Scientist: The target is a DUF2004 domain-containing protein from Vibrio: MKSVIDETFGEMTYKYAWQKHANAFLWGNEYQLRISASDLDEEGISRMQRQTYQQYWSNLDGILVDNEVMLLKYLRDNLGAAIDDSTKVDSLLVPTTFLIQQTGDWGILFDSVLEAEHGVVLYFENNTFKVGLQGDFL

The starting nanobody, numbered straight along its chain, is: QVQLQESGGGLVQAGGSLRLSCVASGRIDSNYWMVWFRQAPGKERKFVAAIKEELIIYAESVKGRFTISRDNAKNTVHLQMNSLKPEDTAVYYCHSINLKVREGYWGKGTQVTVSS

Predicted complex (target, then binder):
Amino acid sequence: MKSVIDETFGEMTYKYAWQKHANAFLWGNEYQLRISASDLDEEGISRMQRQTYQQYWSNLDGILVDNEVMLLKYLRDNLGAAIDDSTKVDSLLVPTTFLIQQTGDWGILFDSVLEAEHGVVLYFENNTFKVGLQGDFL
Amino acid sequence: QVQLQESGGGLVQAGGSLRLSCVASGRIDSNYWMVWFRQAPGKERKFVAAIKEELIIYAESVKGRFTISRDNAKNTVHLQMNSLKPEDTAVYYCHSINLKVREGYWGKGTQVTVSS
């Protein structure tokens, strides 16, 4: 098992990707998230990954709050749930992973009551936020 | 260790009713969602209805026709399916999940066939 002490992420271990765990306060709850930096070329953590972590990690709660309507819309329109905008999204989704691609594209992965096989992701790609199944981003 | 067993499936004509049951053989407390999914041939599993304590959520396609309920004394969840349509034909799966500890269990499914 490989480990590195990265200048930005701190201690990371390699298991399919560079990973560590950290707590985040999201939607008024504390969650332990996996922070995952993909490394398809096995050349280490990229500069874009470090920049993304520095820019977004401390503001994930704000991003989730700003995108709650988009998440609820996905659950309603794509997963078929009879819910409205007053539904508490944190009753249906649990954030599990902050995943950063080598390009700096990134997403928050969720477990869901409404989708048992694939998982849901809110991801940032081409300067825009999107919601989909995790396979749409990975 | 929890096992879920569905029952109550069968063949029914359109407009008819069925009542599915899912019995848990283990400890399922109030922190678990109890969920029905269904899977038509060649399709992915789709959400039907979920219950956790007083929280109930339906798929839009079944709202007003299906009713989910839970009997904690018997460790059982029910799905009352009224006004059945041919498009309701599927294997219905019971699923229990605690999102906080990411622990979940699946039943083996029960077939529902609605003829026109």

All structures and binding effects here are computed, not measured. How do W33Y, I57Y and L99Q together affect this binder?

Colleague: The variant is predicted to bind far worse than the starting design, which stays our template. In the template, W33 in CDR1 rests on target L92 and V113, I57 in CDR2 on target I83 and L92, and L99 in CDR3 on target V94, D111 and V113. The edits add polar groups against this largely hydrophobic surface, which may be the trouble, but the variant has no reliable pose to check.

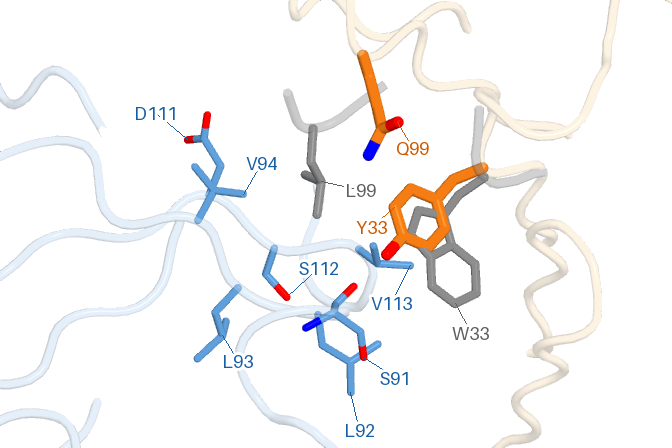
Binder edits L99Q and W33Y are overlaid on the template's pose near target L92, V94 and V113, with old side chains gray, new ones orange and target residues blue. These views use one predicted model apiece and draw its polar contacts as dashes; the description keeps to bonds found in a majority of the models.

Scientist: If Y58A and L99A go in, is the complex more or less stable?

Colleague: Much less stable, by prediction. In CDR2, binder position 58 keeps its hydrogen bond to target A82, which runs between backbones. Binder A99, however, only grazes target V94 and loses D111 and V113. That lost packing is a plausible cause, though removing the tyrosine may also matter.

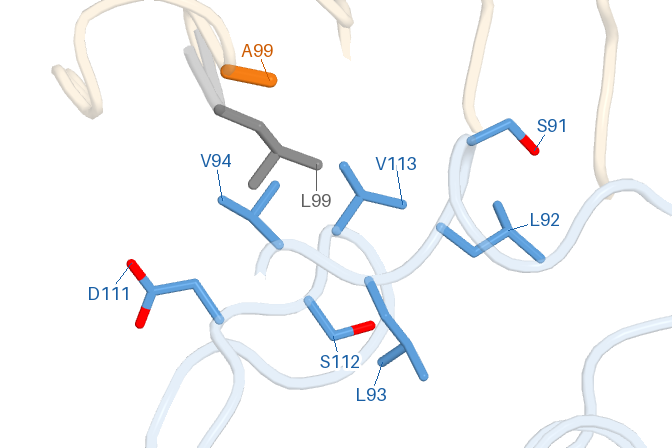
Binder edit L99A is shown beside target V94, D111 and V113.

Scientist: Would a variant with A59S, L99W and R102D lose grip on the target?

Colleague: Yes, its predicted grip loosens sharply, and it cannot be placed with confidence. The template's A59 in CDR2 only brushes target G80 to A82, while its R102 in CDR3 lies against target T96 and forms a salt bridge with D111. Aspartate could turn that attraction into repulsion, and tryptophan may be too bulky for the leucine's site.

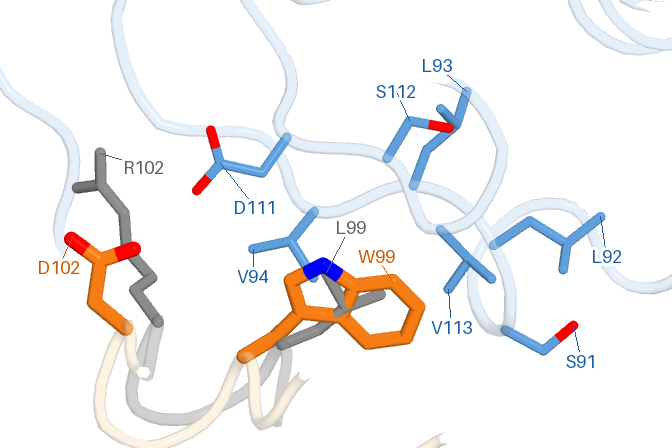
Binder edits L99W and R102D are overlaid on the template's pose near target V94, D111 and V113.

Scientist: Is W33L with A50P and L99I an improvement on the template?

Colleague: No, it is predicted to be a large step backward, again without a dependable pose. The binder gives up the broad ring at 33 and changes side-chain shape at 99. Its A50 in CDR2 only skims target V113, but proline could distort the backbone there. Any of these might be responsible.

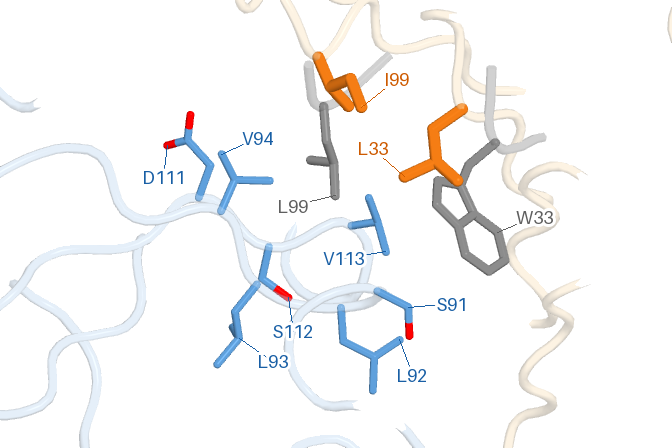
Binder edits L99I and W33L are shown with target L92, V94 and V113.

Scientist: How does a binder with Y58R, L99V and R102E compare?

Colleague: It is expected to underperform the template by a wide margin. No clear binding position emerges, so I can only reason from the old contacts. Valine shortens the binder's reach at 99, and glutamate at 102 puts an acid where arginine pairs with target D111. Whether binder R58 keeps the backbone bond to target A82 is unknown.

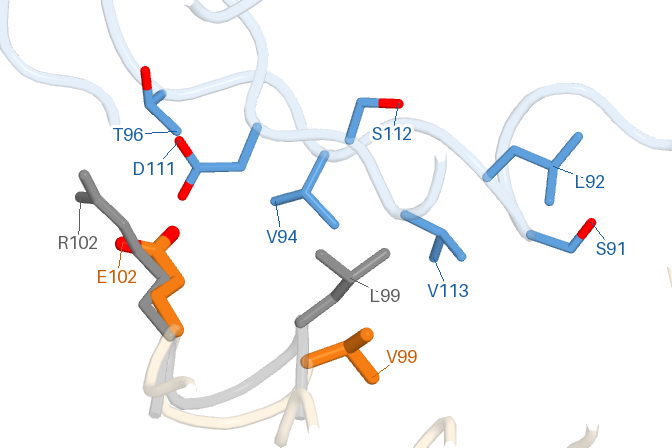
Binder edits R102E and L99V are overlaid on the template's pose near target V94, T96 and D111.

Scientist: Would L55E and I97V make the complex more or less stable?

Colleague: More stable in the predictions, so this becomes the template. In CDR2, binder L55 has no lasting contact, whereas E55 hydrogen-bonds to target S91, whose hydroxyl is a natural partner for a carboxylate. Binder position 97 in CDR3 has no steady partner either way. The new bond is the likelier explanation, though the edits are not separated.

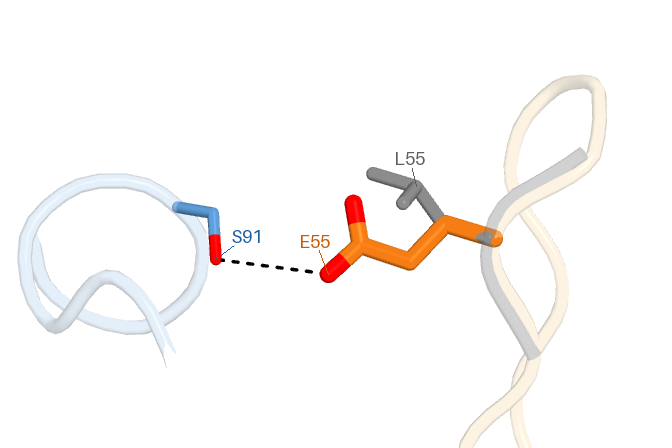
Binder edit L55E is shown with target S91.

Scientist: With K52R and I57W, would the binder lose grip?

Colleague: No, its modelled grip stays about the same, and the template is unchanged. Binder I57 now rests on target L92 alone, while tryptophan spreads across T87, S91 and L92. In exchange, binder W33 loses target L92, binder F47 loses target A81, and binder E44 loses its hydrogen bond to target H118. Gains and losses may cancel. Binder position 52, in CDR2, stays unengaged.

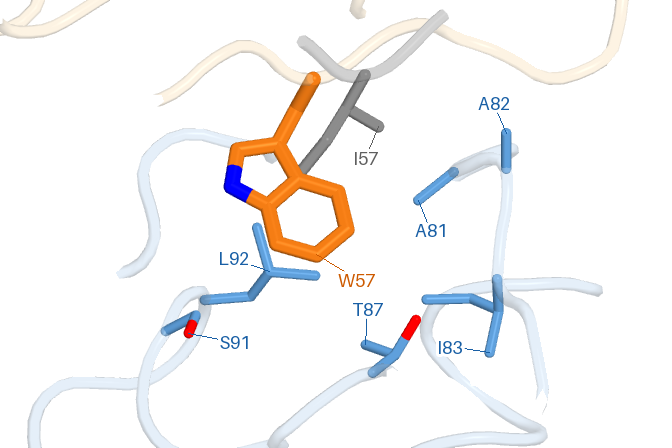
Binder edit I57W is shown with target T87, S91 and L92.

Scientist: Is W33A with K52R an improvement?

Colleague: No, it is a large computed setback. Binder A33 loses target L92 and hardly reaches V113, while binder R52 just brushes target S91. The framework also loses the contacts of E44 and F47 with target H118 and A81, and R45's salt bridge to target E117. Since K52R appears in the previous, neutral trial, the missing ring is the likelier culprit.

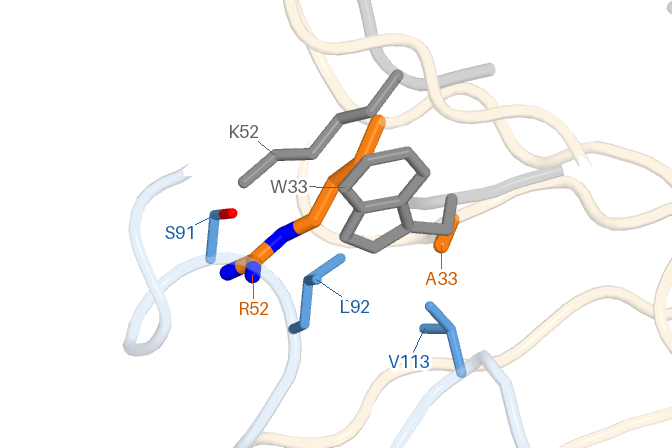
Binder edits W33A and K52R are shown with target S91, L92 and V113.

Scientist: How do H95I and L99I affect the binder?

Colleague: It is predicted to fall far below the template. Binder L99 covers target V94, D111, S112 and V113, but isoleucine keeps only V94. Binder position 95 in CDR3 grazes target A116 either way. Although binder R102 gains packing on target D111, binder E44, F47 and E55 lose target H118, A81 and S91, respectively. Isoleucine branches closer to the backbone, so shape may matter as much as hydrophobicity, though H95I could contribute.

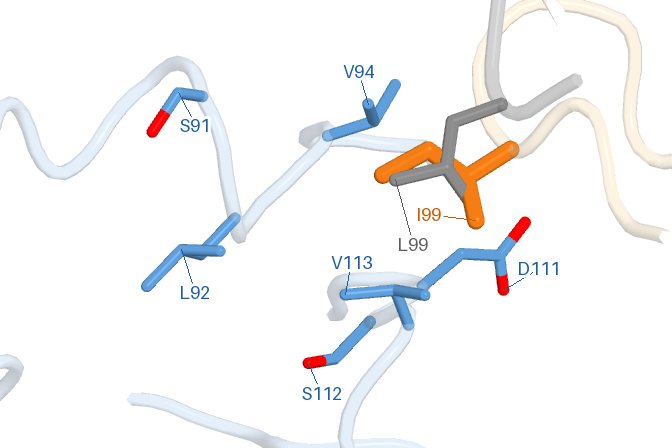
Binder edit L99I is shown with target V94, D111, S112 and V113.

Scientist: If K52R, E53G and K100R go in, is the complex more or less stable?

Colleague: It is predicted to be more stable, and all three edits join the template. In CDR3, binder K100 has no steady partner, but R100 hydrogen-bonds to the backbone of target E30 and lies against Y31 and V94. Arginine's flat, hydrogen-donating end suits such a mixed site. In CDR2, R52 only grazes target S91 and G53 makes no lasting contact, while binder W33 gains packing on that serine. R100 looks the main contributor, but it is not isolated.

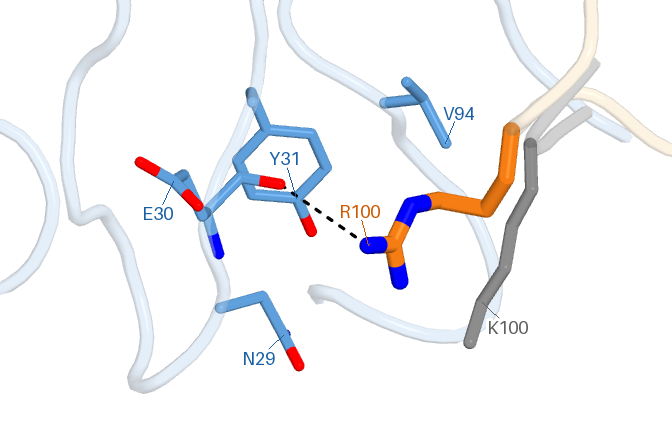
Binder edit K100R is shown with target E30, Y31 and V94.

Scientist: Would D29S and I57W cost the binder grip?

Colleague: Yes, its grip is expected to loosen. Binder position 29 in CDR1 has no steady contact before or after. Binder W57 adds target T87 and S91 to L92, and framework F37 picks up target A116. But binder W33 comes off target S91, and binder R100 off target V94. The two tryptophans may be competing for room.

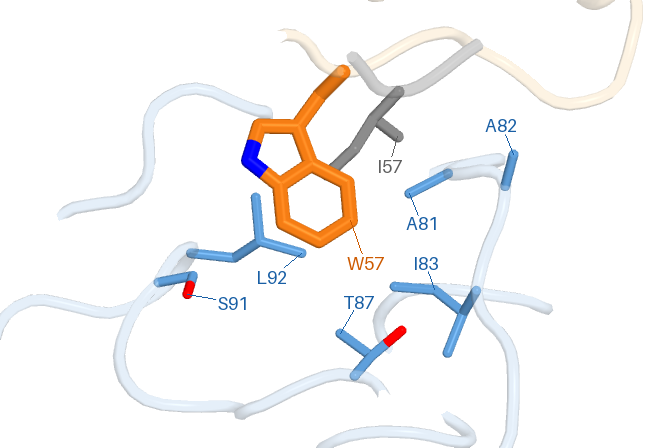
Binder edit I57W is shown beside target T87, S91 and L92.

Scientist: Are I28L, M34S and I57W together an improvement?

Colleague: No, they are a predicted step backward. The CDR1 positions 28 and 34 do not engage the target in either form. Binder W57 and F37 make the same gains as before, while binder W33 loses target S91, binder L99 loses target D111, and binder E44 loses its bond to target H118.

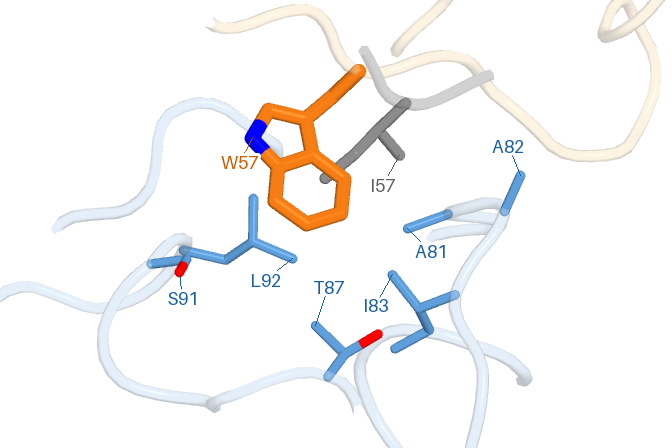
Binder edit I57W is shown near target I83, T87, S91 and L92.

Scientist: How does I57W with V101I compare with the template?

Colleague: It is predicted to underperform the template. Binder position 101 in CDR3 has no lasting contact with either side chain. The gains at binder W57 and F37 recur, as do the previous trial's losses at W33, E44 and L99, which points toward the shared tryptophan.

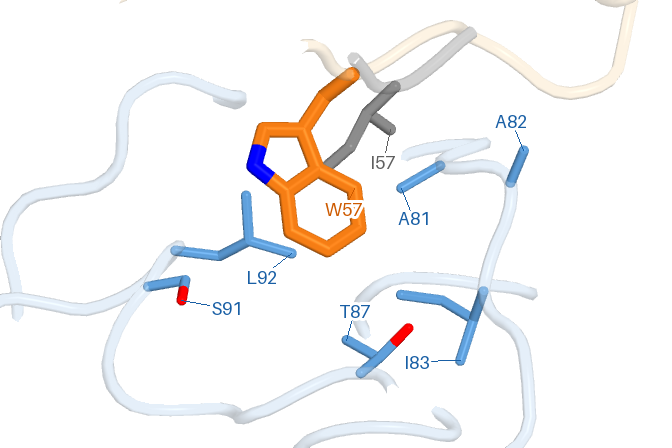
Binder edit I57W is drawn with target T87, S91 and L92.

Scientist: With I28L and I57W, is the complex more or less stable?

Colleague: Less stable, as modelled. Binder L28 finds no partner, and W57 and F37 broaden their contacts as before. Meanwhile binder W33, L99 and R100 lose their packing on target S91, D111 and V94, respectively. Extra surface in CDR2 seems to come at the other loops' expense.

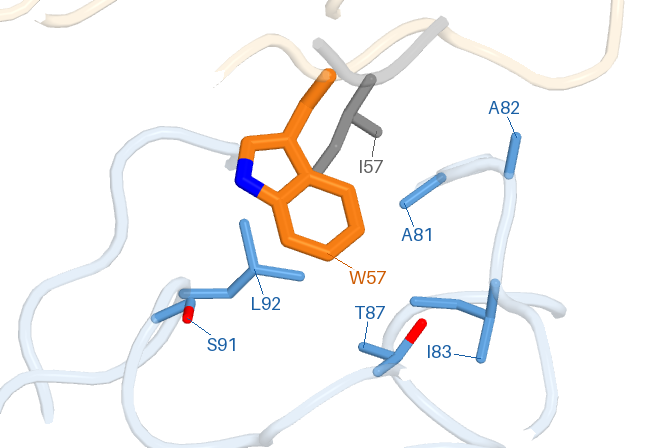
Binder edit I57W is shown alongside target A82, T87, S91 and L92.

Scientist: Would the binder lose grip with I28L and M34S?

Colleague: No, its predicted grip is about the same, and the template stays. Neither CDR1 position makes a steady contact. The same pair with I57W fares worse, which pins that loss on the tryptophan. I57W may be tolerated in the earlier template because binder W33 has no packing on target S91 to lose there.

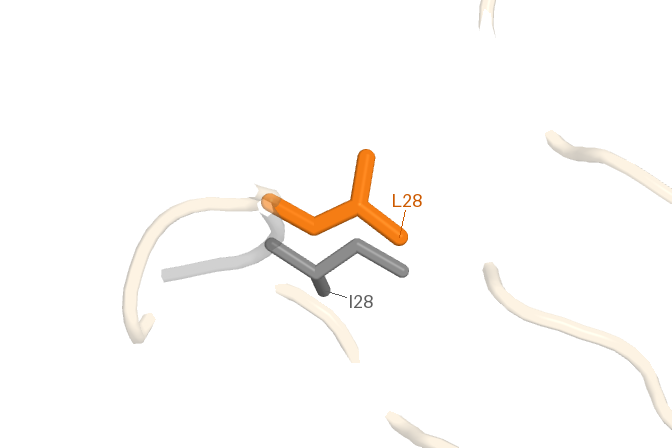
Binder edit I28L is shown, with no target residue close enough to draw.

Scientist: Is M34S with I57W and V101I an improvement?

Colleague: No, predicted binding is worse. Binder S34 and I101 have no steady partners, W57 again covers target T87, S91 and L92, and binder F37 gains target A116. Binder E44 escapes the like charge of target E117, but loses its bond to H118. Once more, binder W33 comes off target S91.

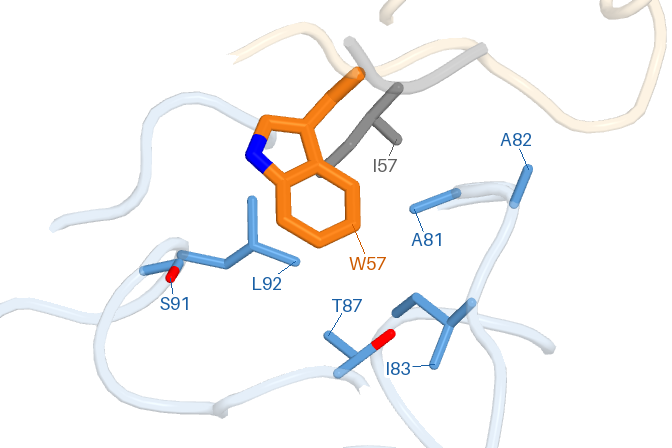
Binder edit I57W is drawn near target T87, S91 and L92.

Scientist: Which design comes out best overall?

Colleague: The one carrying K52R, E53G, L55E, I97V and K100R, which has a confidently modelled interface and is predicted to bind better than the start: QVQLQESGGGLVQAGGSLRLSCVASGRIDSNYWMVWFRQAPGKERKFVAAIRGEEIIYAESVKGRFTISRDNAKNTVHLQMNSLKPEDTAVYYCHSVNLRVREGYWGKGTQVTVSS

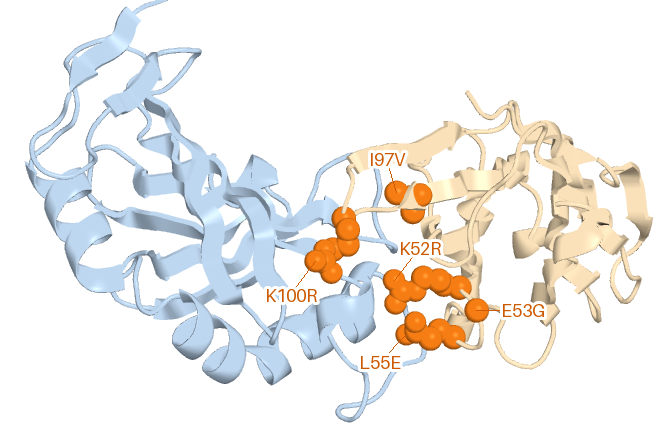
The whole final complex is shown with the target pale blue, the binder pale orange and side chains that differ from the start as orange spheres.

Scientist: So what does this target want from a binder?

Colleague: The predictions favor a closely fitted hydrophobic center: the binder's broad W33 against target S91 and V113, its L99 across target V94 and D111 to V113, and its modest I57 on target L92. Around that, they favor polar partners, with binder R102 pairing with target D111 and binder R100 reaching target E30 and Y31. Glutamate at binder 55 accompanies a gain, though its bond to target S91 is not evident in the final design.

Binder Y58 and E60 hold target A82 and G80 through backbone hydrogen bonds. The framework adds aromatic F37 and F47 on target L114, W106 on target A116, and a hydrogen bond from E44 to target H118, although no trial edits these framework positions.

The predictions argue against shrinking binder W33, placing an acid at 102, or putting tryptophan at 57 in the final design. Every variant that replaces binder L99 fares far worse, always alongside other edits, so leucine is the favored choice there.